Researcher: The target is the DinB-like domain-containing protein from Terriglobia bacterium: MVYKRMMRTLCHSLGIMLLCTATFAADSPSLGQVLDAQFRNTDRDIVPLAEAMPAEKYNFAPTNGEFKGVRTFAQEVKHLATYIYLQSCAILEQQPPVDIGPPTNDFNGPDAARTKEQVLDYLKGAVAFGHKALLSITEKNYMDQVGRPTGGPKMARIAAATFMMYHDMDHYGQMVEYVRMNGIIPPASQPRR

The starting minibinder is: SEVEKQFAKLKALLAKAPDDPRYKDVRAYVEKIEKDGVQPSQLERLYAVIVEVEQIAKEIAAE

The two are predicted to dock like this:
């Protein structure tokens, strides 16, 4: 009884001391937190953009100009999501947690993700996995050499992370043009974004 | 070029592969590249297809 009461009192005093110390020590975000904060733009901008395209337009591809063989909107979303999975697998040094489709389809993701709802579920799953992967990056591991489950040359762990983000925004830019061609204003271009 | 080396490697692996339906999509992919020509942009996909062929061969050998 008395020992527990004394330990609670010591814990309260130590807790105050730790709060002060933690305030000083926690002023700077970790490397993983910095990378993940940048990736948060995928949640904010890309997912709502994919949601804004009507289901009946998910198979749209441009035809006016030199567009032969370009991806449909569904394929753009799945391709973006597939690379989040691939780069996150490299970062985490693991196999894909879901079916990411055959390598022969230009990394356009699983055929089983066919409807708008299935494609969005695939994208949202990829985004969640990307957050987990980025948060695992530390000042101790960021330069370790890692490989995608699809083979090829190894890369620094941080290079897999930065490639994922650059690739996401490349395809986001393409998706923006697809929705605008269909008379849709991207959510990020609407008032107060 | 590295993409030509990897495509040659893929063709060599398929030449040794048995007539198994698990190779169907990979064989169709190779036929398309032979028709259209090897492009540098295909290198990353070629790495991935080679890994799949090697995995298929392991699965068949384990049967």
């Amino acid at each position: 009884m008395v020992y527990k009461r004394m330990m609670r009192t010591l814990c309260h005093s130590l807790g105050i001391m730790l709060l002060c110390t933690a305030t000083f020590a926690a002023d700077s975000p970790s490397l993983g937190q910095v990378l993940d904060a940048q990736f948060r733009n995928t949640d904010r901008d890309i997912v709502p953009l994919a949601e804004a395209m009507p289901a009946e337009k998910y198979n749209f591809a441009p035809t006016n100009g030199e567009f032969k063989g370009v991806r449909t909107f569904a394929q753009e979303v799945k391709h973006l999501a597939t690379y989040i999975y691939l780069q996150s697998c490299a970062i985490l040094e693991q196999q894909p947690p879901v079916d990411i489709g055959p390598p022969t389809n230009d990394f356009n993701g699983p055929d089983a993700a066919r409807t708008k709802e299935q494609v969005l579920d695939y994208l949202k799953g990829a985004v969640a996995f990307g957050h987990k992967a980025l948060l695992s990056i530390t000042e101790k591991n960021y330069m370790d050499q890692v490989g995608r489950p699809t083979g090829g040359p190894k890369m620094a762990r941080i290079a897999a992370a930065t490639f994922m983000m650059y690739h996401d925004m490349d395809h986001y830019g393409q998706m923006v043009e697809y929705v605008r061609m269909n008379g849709i204003i991207p959510p990020a271009s609407q008032p107060r974004r | 070029s590295e993409v030509e080396k990897q495509f040659a490697k893929l063709k060599a692996l398929l030449a040794k592969a048995p007539d198994d339906p698990r190779y169907k999509d990979v064989r169709a992919y190779v036929e398309k590249i032979e028709k259209d020509g090897v492009q540098p942009s295909q290198l990353e996909r070629l790495y991935a297809v080679i890994v799949e062929v090697e995995q298929i061969a392991k699965e068949i050998a384990a049967e």

Modeller: Every structure and binding outcome discussed here is computed, not measured.

Researcher: The first design changes the binder's Y to E at position 47 and V to Q at position 51. Y47 lies against target G151, G152 and P153, and V51 against T150. Gain, loss, or wash?

Modeller: A large predicted loss against the start, our reference, with no reliable pose. Polar replacements may cover this glycine- and proline-rich loop poorly.

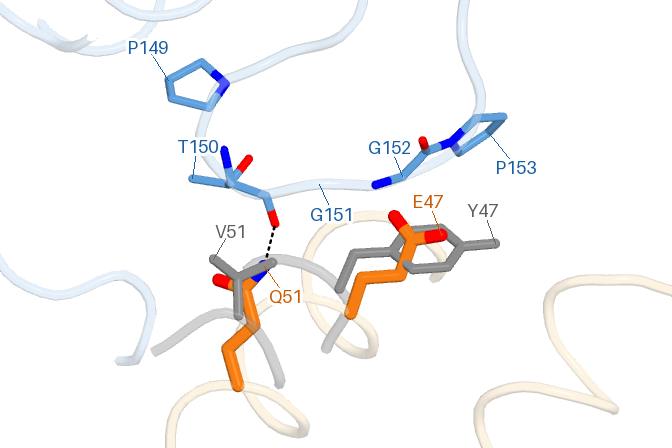
Y to E at position 47 and V to Q at position 51 beside target P149 to P153, with old side chains gray, new ones orange and target residues blue. The close-ups each come from a single predicted structure, whose polar contacts are dashed; the text counts only contacts that most of the models share.

Researcher: How does E to V at position 44 with V to W at position 49 fare? E44 hydrogen-bonds to target Y83, touches F107 and forms a salt bridge with R148; V49 touches target P103.

Modeller: Far worse in prediction, without a convincing placement. Valine cannot make those polar bonds, and tryptophan may crowd the proline.

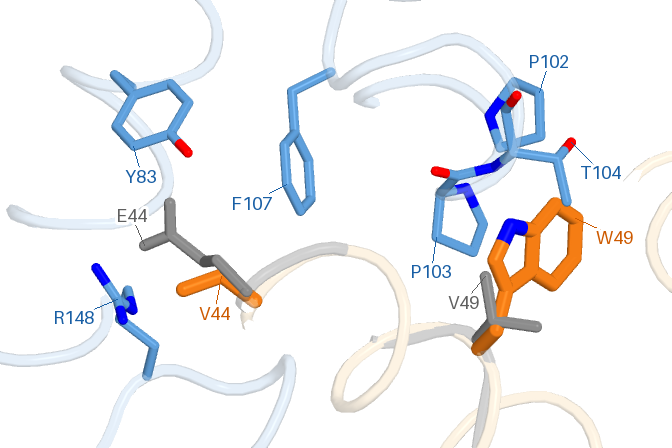
Edits at 44 and 49, overlaid on the earlier pose, near target Y83, P103 and R148.

Researcher: Can I order E to Y at position 52 with E to K at position 59 without losing binding? E52 touches target P103; E59 has no lasting contact.

Modeller: Yes, predicted binding improves, making this the reference. Y52 covers target P102 and P103, K59 stays uninvolved, and Y47 loses target G151. Aromatic rings pack well on prolines, a plausible explanation, though the edits are not separated.

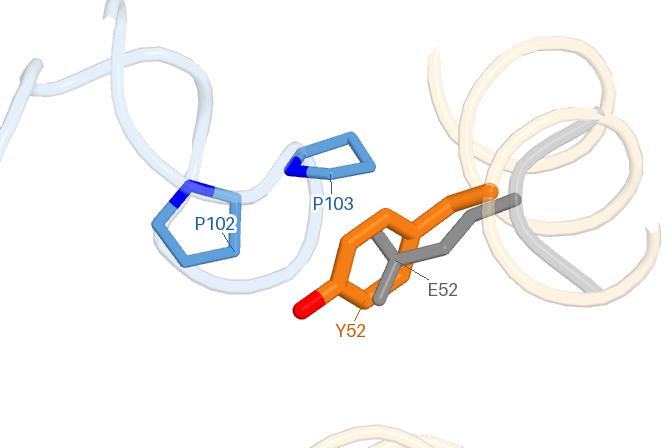
E to Y at position 52 beside target P102 and P103.

Researcher: Quick check on A to Q at position 48 with V to L at position 51: gain, loss, or wash? A48 nestles among target P103, F107 and T150, with a backbone-to-backbone hydrogen bond to T150, which V51 also touches.

Modeller: A large computed loss, leaving the pose uncertain. Glutamine may not fit where the backbones approach so closely.

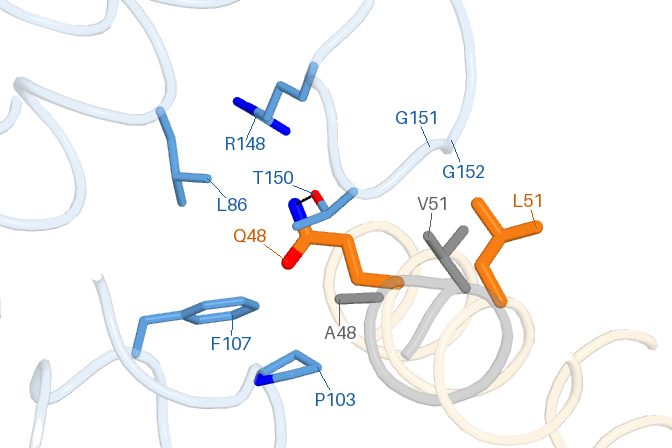
Edits at 48 and 51 near target P103, F107 and T150.

Researcher: How does V to L at position 26 with R to Q at position 45 compare? V26 grazes target T104; R45 touches target F107 and forms a salt bridge with D106.

Modeller: About equally in prediction, so the reference stays. L26 still grazes T104, and Y52 loses target P102. Q45 keeps F107 and hydrogen-bonds to the target's P103 backbone, perhaps offsetting the lost bridge.

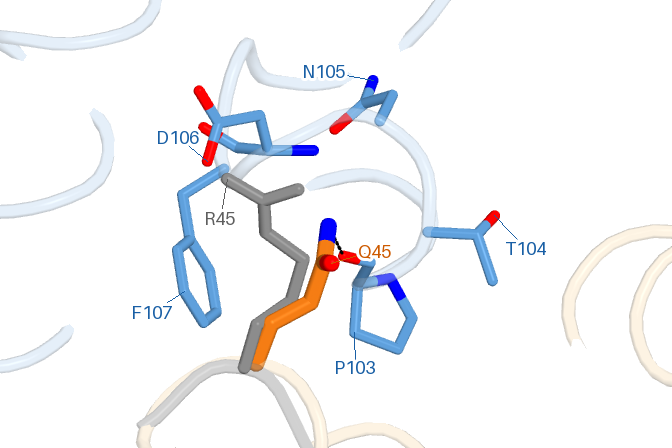
R to Q at position 45 beside target P103 to F107.

Researcher: Is Y to A at position 47 with V to S at position 49 safe to order? Y47 rests on target G152 and P153, V49 on target P103 and T104.

Modeller: No, predicted binding drops sharply. A47 only brushes target T150, and S49 hardly reaches its partners. Both probably surrender useful nonpolar packing.

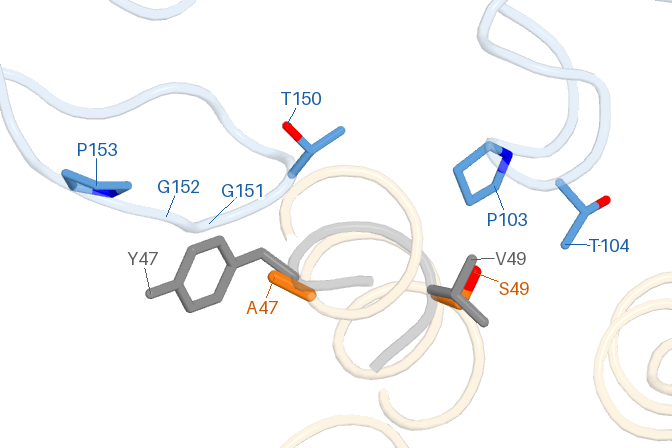
Edits at 47 and 49 near target P103, T104 and T150 to P153.

Researcher: Next is D to N at position 25 with A to S at position 48. D25 skims target T104; A48 sits among target P103, F107 and T150. Gain, loss, or wash?

Modeller: A large predicted loss. Yet N25 still skims T104, and S48 keeps alanine's contacts while adding a hydrogen bond to T150. The contacts don't explain this result.

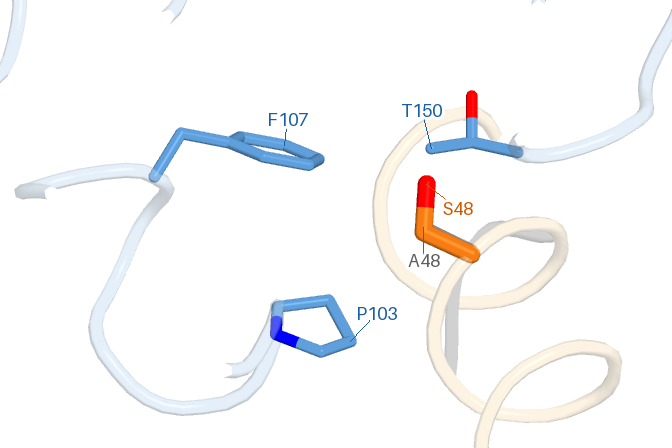
A to S at position 48 among target P103, F107 and T150.

Researcher: How does E to Y at position 44 with V to S at position 49 fare? E44 engages target Y83, F107 and R148; V49 meets target P103 and T104.

Modeller: Worse, as modelled, and the pose changes. Y44 lies against target C89, A90, G147 and P149, while S49 keeps only P103. Losing glutamate's bonds may let the binder shift.

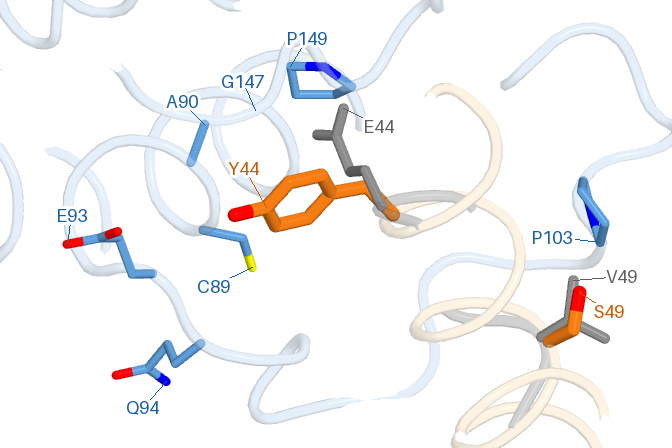
Edits at 44 and 49 near target C89, A90, P103 and P149, with the old binder overlaid on the new pose.

Researcher: Can I safely order R to L at position 45 with A to L at position 48? R45 contacts target D106 and F107, and A48 target P103, F107 and T150.

Modeller: No, binding is expected to fall steeply, and no dependable pose emerges. Leucine may overfill alanine's space, and the D106 salt bridge becomes impossible.

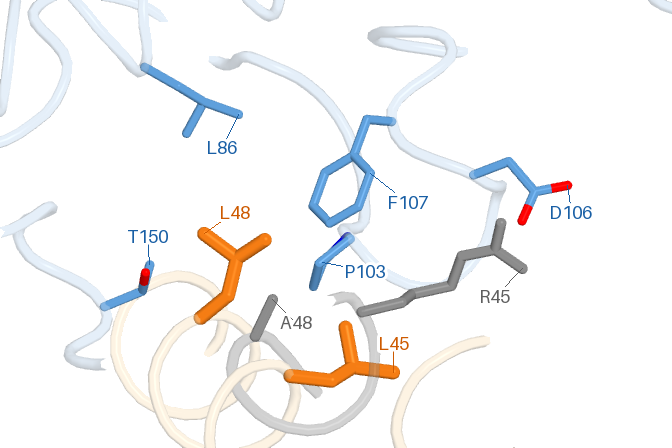
Leucine edits at 45 and 48 near target D106, F107 and T150.

Researcher: Gain, loss, or wash for R to S at position 45 with Y to K at position 47? R45 meets target D106 and F107; Y47 covers target G152 and P153.

Modeller: A large computed loss. S45 has no stable partner, and K47 merely grazes target T150. Binder E44 loses its bond to target Y83, and A48 its P103 contact and T150 backbone bond, suggesting that these neighbours help seat both.

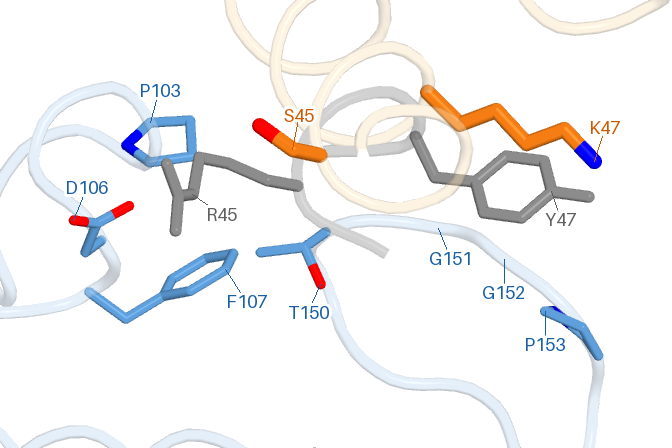
Edits at 45 and 47 near target D106, F107, G152 and P153.

Researcher: How about Y to W at position 47, over target G152 and P153, with A to I at position 48, among target P103, F107 and T150?

Modeller: It fares far worse in prediction, with no trustworthy placement. Branched isoleucine may obstruct the close approach, though tryptophan could contribute.

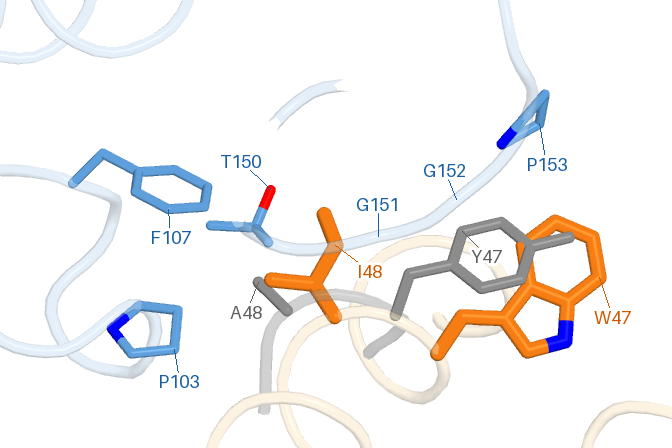
Edits at 47 and 48 near target F107, T150 and P153.

Researcher: Would binding survive R to K at position 45, beside target D106 and F107, with A to L at position 48, against target P103, F107 and T150?

Modeller: Predicted binding drops greatly, and the pose is unresolved. Lysine preserves the charge, so crowding by leucine seems the likelier cause.

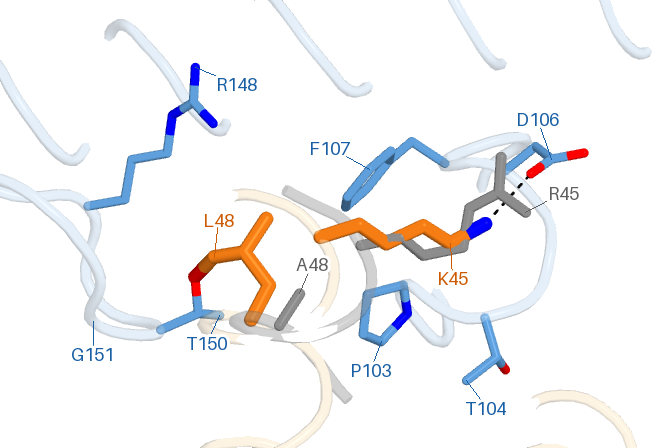
Edits at 45 and 48 near target P103, D106, F107 and T150.

Researcher: Quick check on Q to K at position 39, in a binder loop, with Q to L at position 42, in helix 3. Neither glutamine steadily touches the target. Gain, loss, or wash?

Modeller: A predicted gain, and the new reference. Neither replacement makes lasting contact. Binder R45 now hydrogen-bonds to target Y83 but also approaches the like-charged target R71, so the contacts offer no clear explanation.

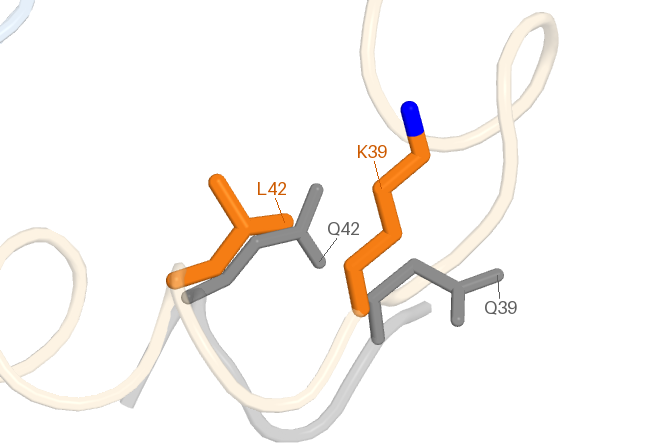
Q to K at position 39 and Q to L at position 42, with no target residue close enough to draw.

Researcher: How does V to A at position 26 with R to Q at position 45 fare? V26 brushes target T104; R45 contacts target Y83, D106 and F107, near R71.

Modeller: Better in prediction, so both edits join the reference. A26 still brushes T104, which binder D25 now packs against. Q45 bonds to the target's P103 backbone and touches D106 and F107. Relieving repulsion from R71 may help, but glutamine was a wash alongside L26 earlier, so position 26 or the intervening edits may matter.

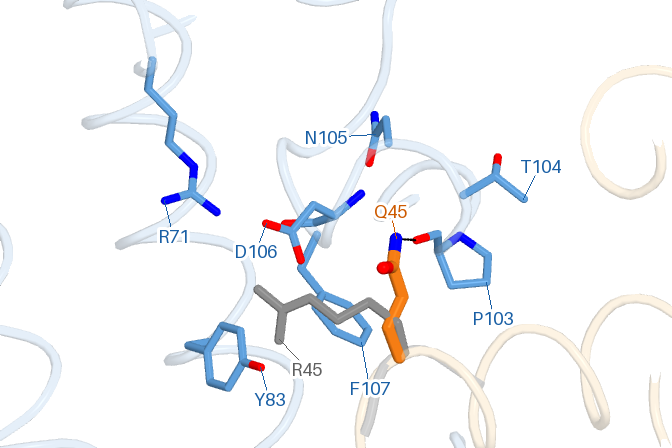
R to Q at position 45 near target R71, Y83 and P103 to F107.

Researcher: Can I order E to H at position 44 with Y to R at position 52 without worry? E44 engages target Y83, F107 and R148; Y52 covers target P102 to T104.

Modeller: No, predicted binding drops. H44 hydrogen-bonds to target Y83, R148 and T150 but lacks the salt bridge. R52 scarcely reaches P103, and binder D25 loses T104. The extra hydrogen bonds apparently cannot replace charge pairing and ring packing.

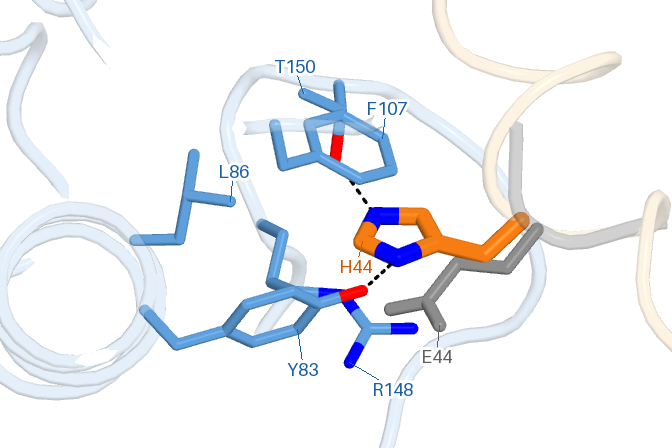
E to H at position 44 beside target Y83, R148 and T150.

Researcher: Gain, loss, or wash for D to E at position 25 with E to D at position 44? D25 hydrogen-bonds to target T104; E44 reaches target Y83, F107 and R148.

Modeller: A modelled loss. E25 keeps T104, but D44 retains only the R148 salt bridge. Binder Y47 regains target G151, while Q45 and A48 lose target P103, and Q45 also F107. Aspartate is probably too short to serve all three partners.

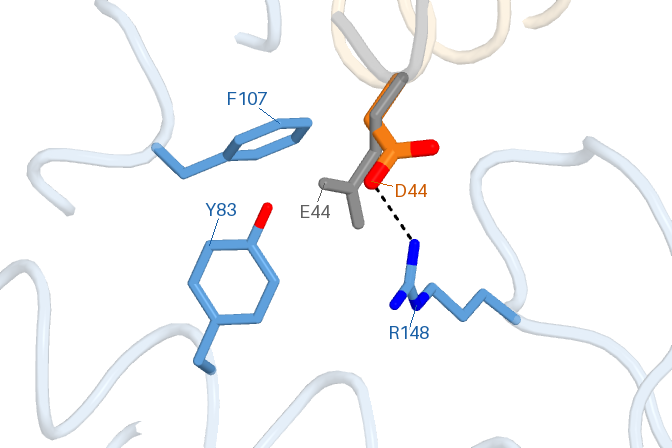
E to D at position 44 beside target Y83, F107 and R148.

Researcher: How does V to F at position 49 with V to A at position 51 compare? V49 touches target P103 and T104, and V51 target T150.

Modeller: Far worse, by prediction. Both replacements keep their partners and Y47 gains target G151, but binder D25 loses T104. Phenylalanine may wedge that loop away, while alanine offers less packing surface.

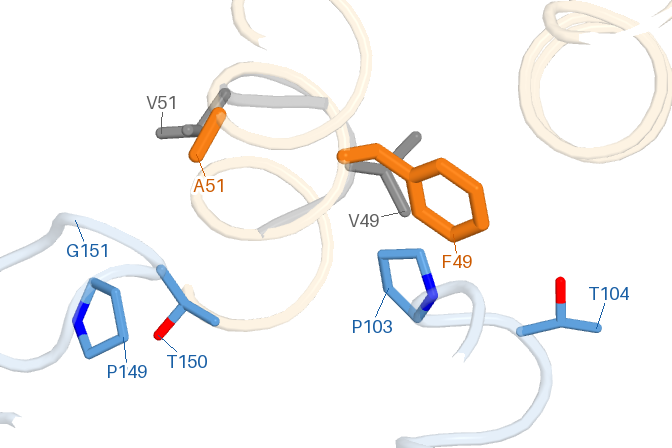
Edits at 49 and 51 beside target P103, T104 and T150.

Researcher: Is E to I at position 44 with A to N at position 48 safe to order? E44 meets target Y83, F107 and R148; A48 meets target P103, F107 and T150.

Modeller: No, computed binding falls sharply. I44 touches only target P153, N48 bonds to T150 without the backbone pairing, and D25 loses its bond to target T104. Disrupting both central positions probably costs too much.

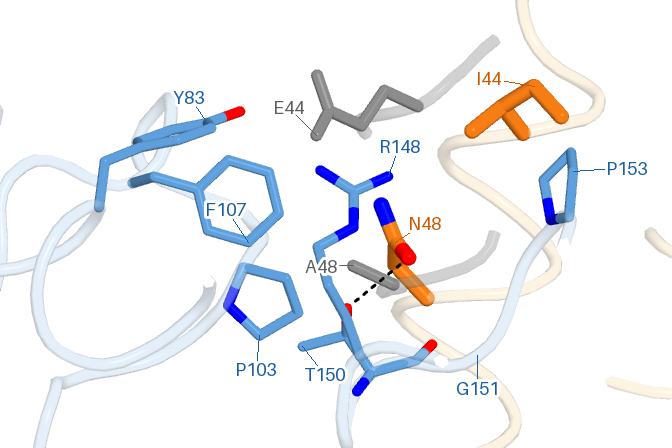
Edits at 44 and 48 near target Y83, R148, T150 and P153.

Researcher: Which design is best overall?

Modeller: The one carrying A26, K39, L42, Q45, Y52 and K59, predicted to be far better than the start: SEVEKQFAKLKALLAKAPDDPRYKDARAYVEKIEKDGVKPSLLEQLYAVIVYVEQIAKKIAAE

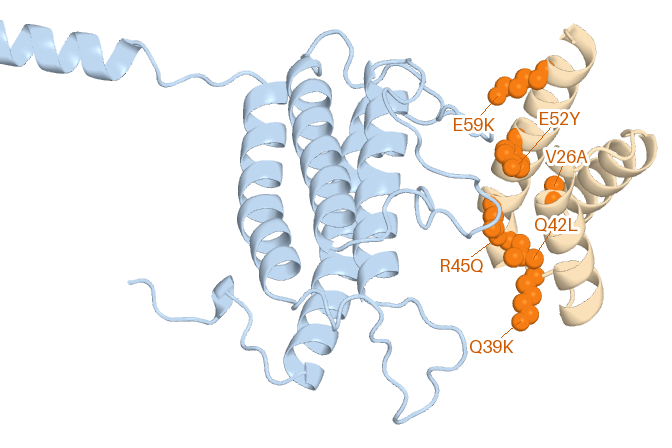
The final complex, with the target pale blue, the binder pale orange and side chains that differ from the start as orange spheres.

Researcher: What does this target want from a binder?

Modeller: The predictions favor binder helix 3 lying against two target loops, P102 to F107 and R148 to P153. At position 44 they favor glutamate, with the charge for target R148 and the reach for Y83. At 48 they favor alanine, small enough for a close backbone bond to target T150. Tyrosines at 47 and 52 cover target prolines, and valines at 49 and 51 supply compact nonpolar packing. Glutamine at 45 suits the target's P103 backbone, while D25 and Y29 on binder helix 2 meet target T104.

They disfavor enlarging 48, replacing E44, putting charged or tiny residues at 47, and making 49 bulky or polar. Since the edits come in pairs, each preference for a single position remains an inference.